# An antibody Fv against a helical face of a DUF1824 protein

The binder covered a largely helical surface of a DUF1824 family protein from Oscillatoria sp. SIO1A7, where leucines, phenylalanines and a methionine lay among glutamates and lysines. All structures and binding outcomes here came from a model's assessment of predicted complexes, and none was measured.

Target sequence: MTLTKDIATATESDQCPSDVNNFTTTIKRVLELLELEEEDDYGILKPTEYAFQTAMQLVLEAYEIMGNRFPRGSTCTDEQGGISITWQSKQPKRAVILFCPCSPEKPAYIYRDTQDDHGSEDVIFSSTLAGALAAFSSA

Starting Fv: VH: EVQLQQSGAELVKAGASVKLSCPASGLLFIVYLMHWVKQRPEQGLEWIGRIAPLLGTTKFDPKFQGKATITADTSSNTAYLQLSSLTSEDTAVYYCARGLVGPFEYWGQGTTLTVSS VL: DIQMTQSSSSFSVSLGDRVTITCKATEDVRYALAWYQQKPGSAPRLLISGASNLFTGVPSRFSGSGSGKDYTLSITSLQTEDVATYYCQQSYSDVLTFGGGTKLEIK

Co-folded model of the target and the binder:
Amino acid sequence: MTLTKDIATATESDQCPSDVNNFTTTIKRVLELLELEEEDDYGILKPTEYAFQTAMQLVLEAYEIMGNRFPRGSTCTDEQGGISITWQSKQPKRAVILFCPCSPEKPAYIYRDTQDDHGSEDVIFSSTLAGALAAFSSA
Amino acid sequence: EVQLQQSGAELVKAGASVKLSCPASGLLFIVYLMHWVKQRPEQGLEWIGRIAPLLGTTKFDPKFQGKATITADTSSNTAYLQLSSLTSEDTAVYYCARGLVGPFEYWGQGTTLTVSS
Amino acid sequence: DIQMTQSSSSFSVSLGDRVTITCKATEDVRYALAWYQQKPGSAPRLLISGASNLFTGVPSRFSGSGSGKDYTLSITSLQTEDVATYYCQQSYSDVLTFGGGTKLEIK
Repeated sequence: MTLTKDIATATESDQCPSDVNNFTTTIKRVLELLELEEEDDYGILKPTEYAFQTAMQLVLEAYEIMGNRFPRGSTCTDEQGGISITWQSKQPKRAVILFCPCSPEKPAYIYRDTQDDHGSEDVIFSSTLAGALAAFSSA
Repeated sequence: EVQLQQSGAELVKAGASVKLSCPASGLLFIVYLMHWVKQRPEQGLEWIGRIAPLLGTTKFDPKFQGKATITADTSSNTAYLQLSSLTSEDTAVYYCARGLVGPFEYWGQGTTLTVSS
Repeated sequence: DIQMTQSSSSFSVSLGDRVTITCKATEDVRYALAWYQQKPGSAPRLLISGASNLFTGVPSRFSGSGSGKDYTLSITSLQTEDVATYYCQQSYSDVLTFGGGTKLEIK
């Protein structure tokens, strides 16, 4: 699985007052992708309508399940107009990546990478994403 | 249950400005985009522009740049359309609509603007 | 700007008819295509998103299809409440545009 690097991941150094939550930051990062140019010499930069709607819907629904446990995600686009959202930690090392494809021919899916679990799973229900993200909310 | 309750009809003199409001209820205002659409009597729909309230960023049809300004107030969950230097060509119904990039899933009832000499 | 053309401004129709309304874009809009219904005195109502996805609460006699530059709205077994004006809209570009509309009238 390959992520495009055409857009710098939004830095965590953009610190806000204590009333900013992980959901609002994640939504802001997804919305910022709409400000991209439609394409450059290497491919599509701005996400497709389908990818954007899929990402926003899944994030919103996962937040409705998780509430304050929702972790902060970072966003990328791919050269096909899809969106990926990455959640990761270093201690313990974990990553969950949501892939929202550019068109409905393929379902959205998640990729998990932990010490002893690697795999992917189609996201049929928003509870699938919330279940995967629960790993980030406990100490 | 999303409801977009637009402000009431306006009668305004040519040359003046007007600010139309679209307060929203029952939704996460910051998650969506707010769009404005113009419809002159017996005519089709024209997209004016949209705002992303969380970012404060806007996009417009070039035909409305200089004519229209779109703002939002996240504390009151309200989007606004301001029209300047009004002429008879601005007489129309103005709709606000909520969506993401594309489909406008919810529409206000429309505000009728009449520009008089 | 992507221009959207609906091939007919009006159709005379009979109850029970199958009606097909077409919409052509000047550029490939990659399924970023919606259909709206508008009755006199009312706001438009979303029928179809993403070229073919029926919006919640819309009767199954409505369907959408197409790809690239060419899209179609179909109504099977036309009913009296379906008499309205229908608009397509592309959302592929930053500047969203509507088609000119197609009005259905009863014969």

Binder residues are marked HC or LC for the heavy or light chain, and unmarked residues belong to the target. Numbering runs sequentially along each chain, without an antibody scheme. Each step edited the working design, meaning the best one so far.

## The charged patches around Glu35, Lys46 and Glu49

Step 1 combined HC Y32W, HC G102L and LC D94N. HC Tyr32 had grazed Leu60, the HC Gly102 backbone had hydrogen-bonded to Glu49, and LC Asp94 had formed a salt bridge with Lys46 while lying near the like-charged Glu38. The set was predicted to be tolerated, without gain, and was not kept.

In a shifted pose, HC Trp32 had no steady contact and HC Leu102 only brushed Glu49. LC Asn94 hydrogen-bonded to Lys46 and made a backbone hydrogen bond with Glu38. Removing the charge may have given up an attraction and a repulsion together.

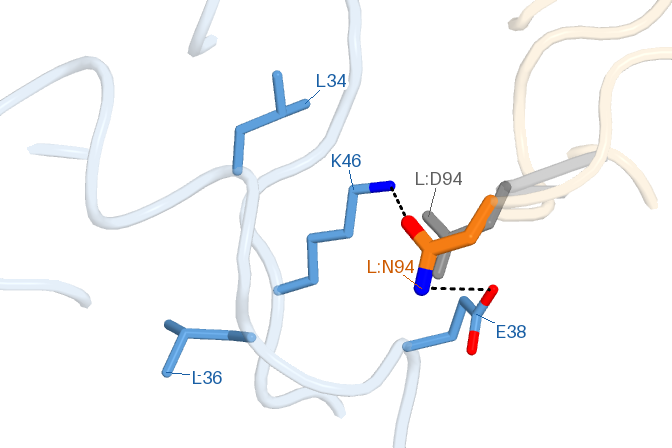
LC D94N, with the old side chain gray, the new one orange, and target Leu34, Leu36, Glu38 and Lys46 blue. Each close-up shows one of several predicted models, with close polar atoms joined by dashes; only those that persist from model to model count as bonds in the text.

Step 2 revisited two of those positions with HC Y32D and LC D94P, and added HC R50S, where arginine had formed a salt bridge with Glu35. This variant was expected to reduce affinity. Neither new HC residue held a contact, LC Pro94 merely skimmed Glu38 and Lys46, and HC Thr57 let go of Glu35. The missing salt bridges were a plausible cause.

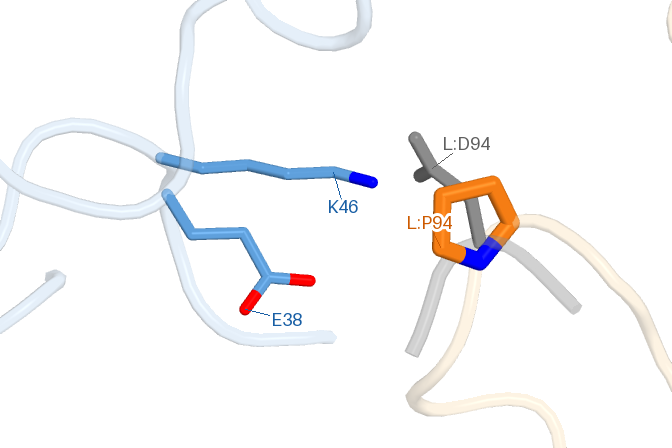
LC D94P beside target Glu38 and Lys46.

Step 3 paired HC L33I with HC P103D. The leucine had rested on Leu34, and the proline against Glu49 and Gln53. By the model, the result was less likely to bind. HC Ile33 only grazed Leu31, while HC Asp103 brought negative charge close to Glu49. Poorer packing and repulsion could both have contributed.

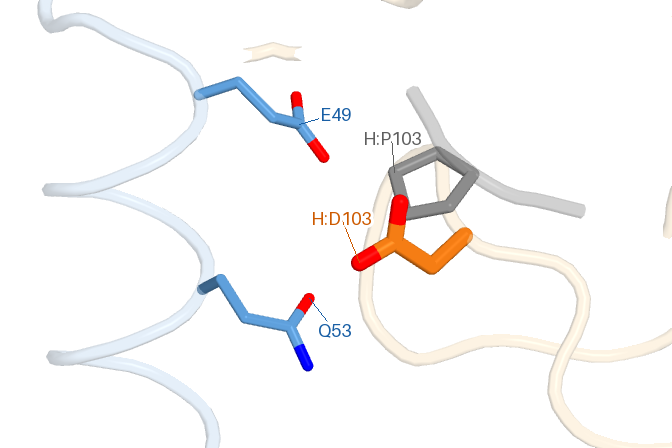
HC P103D with target Glu49 and Gln53.

Step 4 made HC T57N, HC P103T and LC A32K. HC Thr57 had touched and hydrogen-bonded to Glu35, HC Pro103 had lain against Glu49 and Gln53, and LC Ala32 had just reached Glu49. The combination was predicted to be severely damaging. No reliable pose emerged, so contacts could not explain the loss.

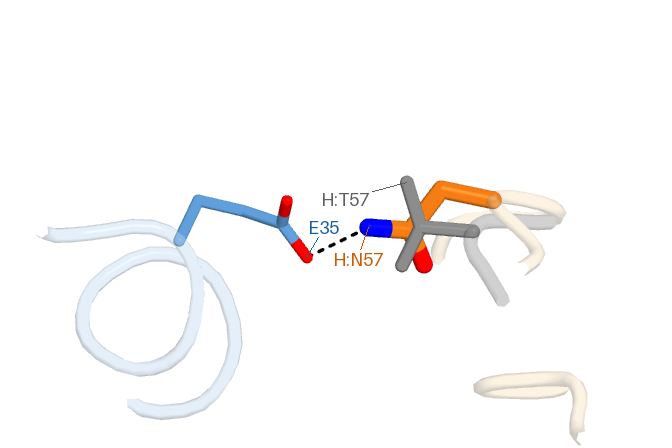
HC T57N near target Glu35.

## The Leu60 patch

Step 5 introduced HC L28F, whose leucine had sat against Leu60, and HC E105D, whose glutamate had no stable target partner. The pair was expected to enhance affinity and entered the working design. HC Phe28 still covered Leu60, HC Asp105 remained out of contact, and HC Val31 gained packing with Ile27. The broader aromatic side chain may have suited this nonpolar patch, although neither edit was tested alone.

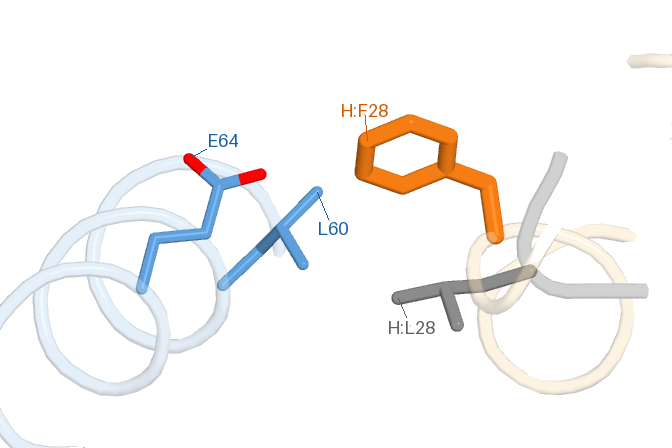
HC L28F with target Leu60 and Glu64.

## The partners of Glu49 and Glu35

Step 6 joined HC G102S to LC S91H. The glycine now only brushed Glu49, to which the serine hydrogen-bonded. The variant was far less likely to bind, by the model, and could not be placed with confidence. Both edits added bulk near Glu49, so crowding was one possible explanation.

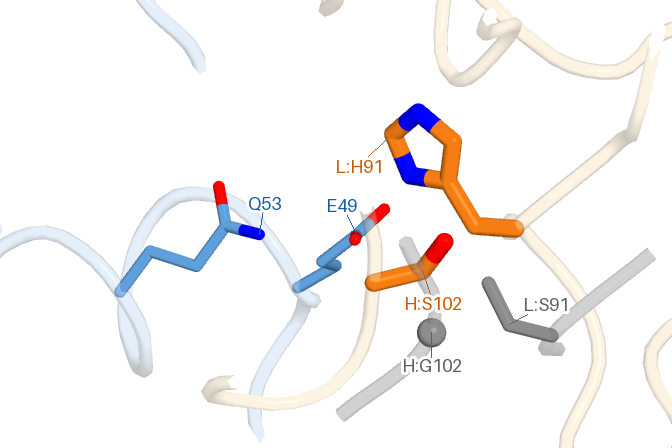
HC G102S and LC S91H with target Glu49 and Gln53.

Step 7 tested HC R50K alone, replacing the arginine paired with Glu35. A large reduction in affinity was expected. HC Lys50 kept the positive charge but made no lasting contact. The salt bridge probably depended on arginine's longer reach and its flat guanidinium group, which can donate hydrogen bonds to both carboxylate oxygens.

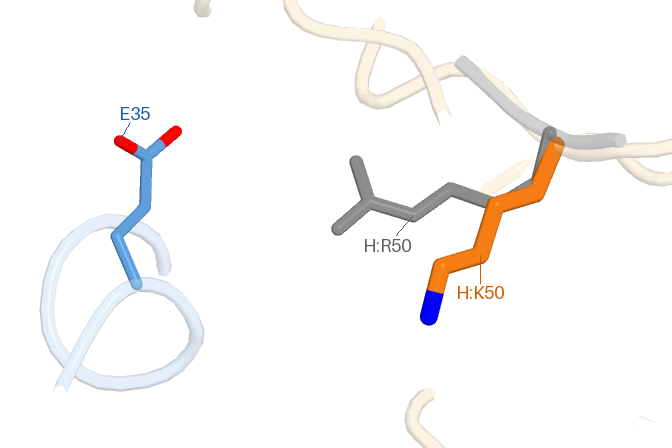
HC R50K beside target Glu35.

Step 8, LC S91A, removed the hydroxyl from a serine that had hydrogen-bonded to Glu49. The edit was predicted to be damaging. LC Ala91 still touched Glu49, and HC Tyr32 settled against Leu60, but packing apparently could not replace the bond. A partly covered carboxylate generally needs donors in place of the water it loses.

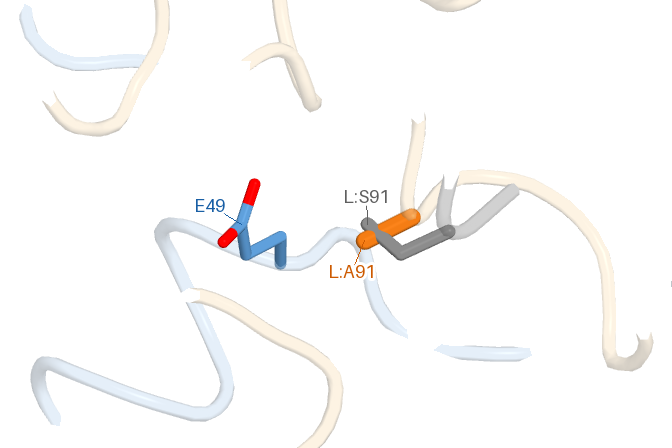
LC S91A beside target Glu49.

## The HC loops over the helices

In step 9, HC A52I replaced a CDR-H2 alanine that had no consistent target contact. This was predicted to be advantageous and was carried forward. HC Ile52 reached Leu31 and Leu34, and HC Val101 regained packing with Leu34. The larger, branched side chain likely filled unused space over these leucines.

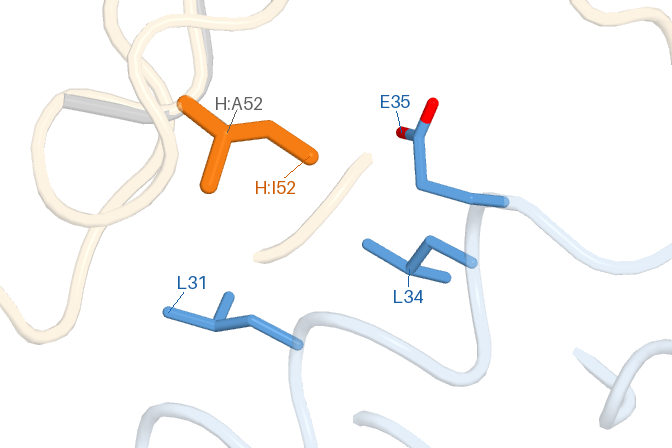
HC A52I with target Leu31, Leu34 and Glu35, the old binder overlaid on the new pose.

Step 10 coupled HC T57S with LC A32N, at positions then in only faint contact with Glu35 and Glu49, respectively. Together they were expected to reduce affinity. HC Ser57 hydrogen-bonded to Glu35, while LC Asn32 still hardly met Glu49. These contacts did not account for the decline.

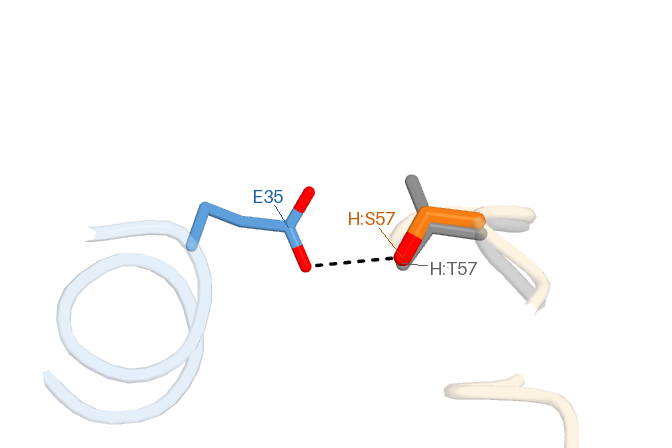
HC T57S near target Glu35.

Step 11 combined HC T57S, HC V101G and HC F104M. The threonine had grazed Glu35, the valine had leaned on Leu34 and Phe52, and the phenylalanine had no steady target contact. By the model, this variant was more likely to bind, and it became the working design.

HC Ser57 again bonded to Glu35, HC Gly101 barely reached Phe52, and HC Met104 stayed out of contact. HC Leu100 exchanged packing with Phe52 and Gln53 for a backbone hydrogen bond with Gln53. HC Pro103 settled back against Glu49 and Gln53, while HC Val31 left Leu60. Glycine's flexibility may have let CDR-H3 reseat, but no edit was isolated, and HC T57S had also appeared in a poorer variant.

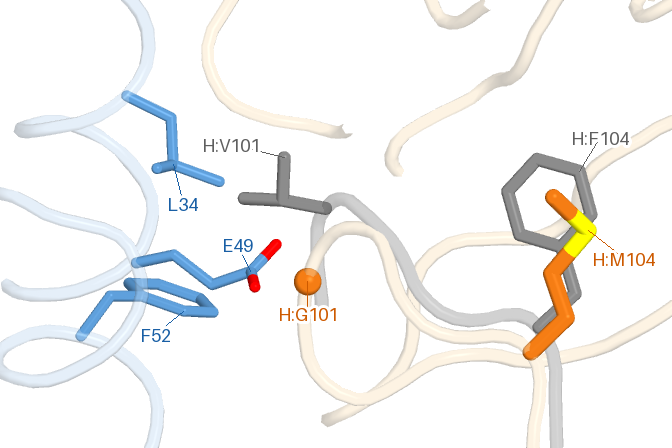
HC V101G and HC F104M with target Leu34, Glu49 and Phe52.

Step 12 made HC L54E, HC L55H and HC L100M. The first two leucines had together covered Thr24, Lys28, Leu31 and Glu32, and the third had lain on Met56 and Gln57 while bonding to Gln53. The set was predicted to be highly damaging, and it yielded no trustworthy pose. Polar groups over Leu31 may have been costly, though the methionine could not be ruled out.

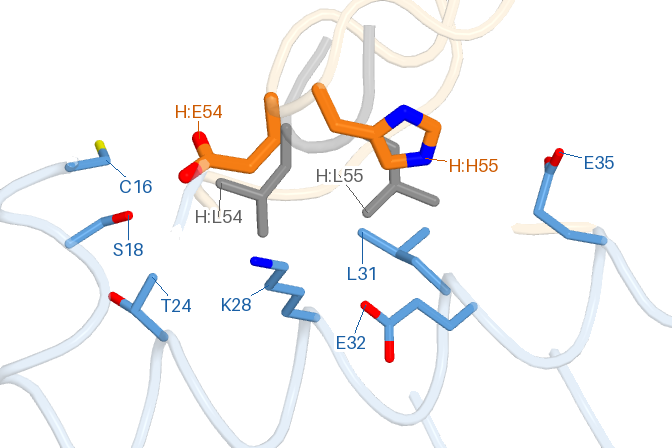
HC L54E and HC L55H, overlaid on the earlier pose, with target residues including Thr24, Lys28, Leu31 and Glu32.

Step 13, HC P103N, changed only the proline resting on Glu49 and Gln53. The model rated this design less likely to bind. HC Asn103 hydrogen-bonded to Gln53, and the HC Gly102 backbone to Glu49, yet these bonds apparently did not repay the loss of proline's packing and rigidity. The earlier aspartate and threonine variants fitted that reading.

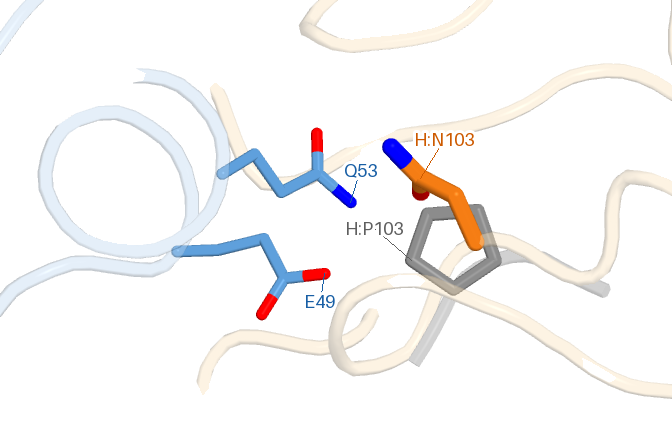
HC P103N with target Glu49 and Gln53.

## The CDR-L1 edge

Step 14 made LC V29I at a valine with no steady hold on the target. Predicted affinity was essentially unchanged, and the edit was not adopted. LC Ile29 also stayed out of contact, which probably explained the indifference.

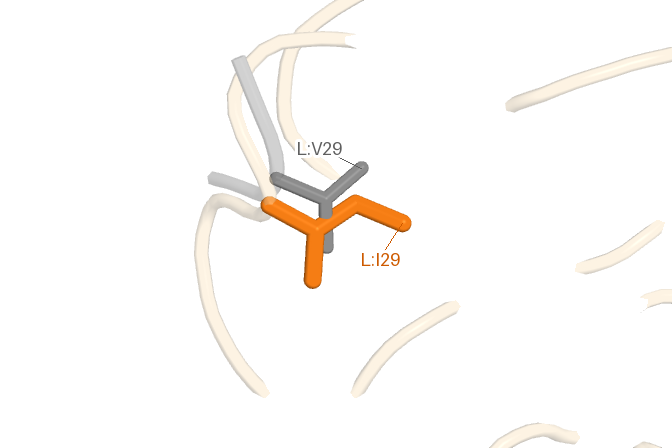
LC V29I, with no target residue near enough to draw.

## What this surface asked of a binder

The best design came from step 11 and carried HC L28F, A52I, T57S, V101G, F104M and E105D, with the LC unchanged. By the model, it was far more likely to bind than the starting Fv, and its interface was confidently predicted.

Final Fv: VH: EVQLQQSGAELVKAGASVKLSCPASGLFFIVYLMHWVKQRPEQGLEWIGRIIPLLGSTKFDPKFQGKATITADTSSNTAYLQLSSLTSEDTAVYYCARGLGGPMDYWGQGTTLTVSS VL: DIQMTQSSSSFSVSLGDRVTITCKATEDVRYALAWYQQKPGSAPRLLISGASNLFTGVPSRFSGSGSGKDYTLSITSLQTEDVATYYCQQSYSDVLTFGGGTKLEIK

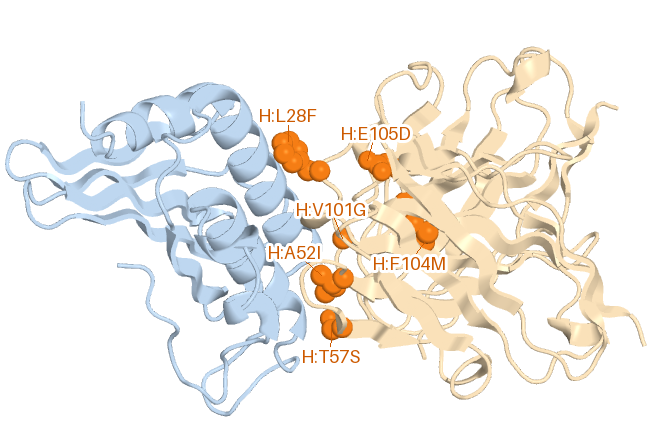
The final complex, with the target pale blue, the binder pale orange and the changed side chains as orange spheres.

The predictions favored nonpolar cover over the helices: HC Phe28 on Leu60 and Tyr63, HC Ile52 on Leu31 and Leu34, and HC Val31, Leu33, Leu54, Leu55 and Leu100 on neighboring surfaces. Only the gain from HC Ile52 was isolated. Among polar contacts, they favored HC Arg50 at Glu35 and LC Ser91 at Glu49, with weaker evidence for HC Ser57 at Glu35 and LC Asp94 at Lys46. In CDR-H3, they favored keeping HC Pro103.

They disfavored shortening HC Arg50, even to lysine, removing the LC Ser91 hydroxyl, and trading HC Pro103 for a polar residue. Less certainly, because the edits came in groups, they also argued against added bulk or negative charge near Glu49 and polar replacements for the CDR-H2 leucines.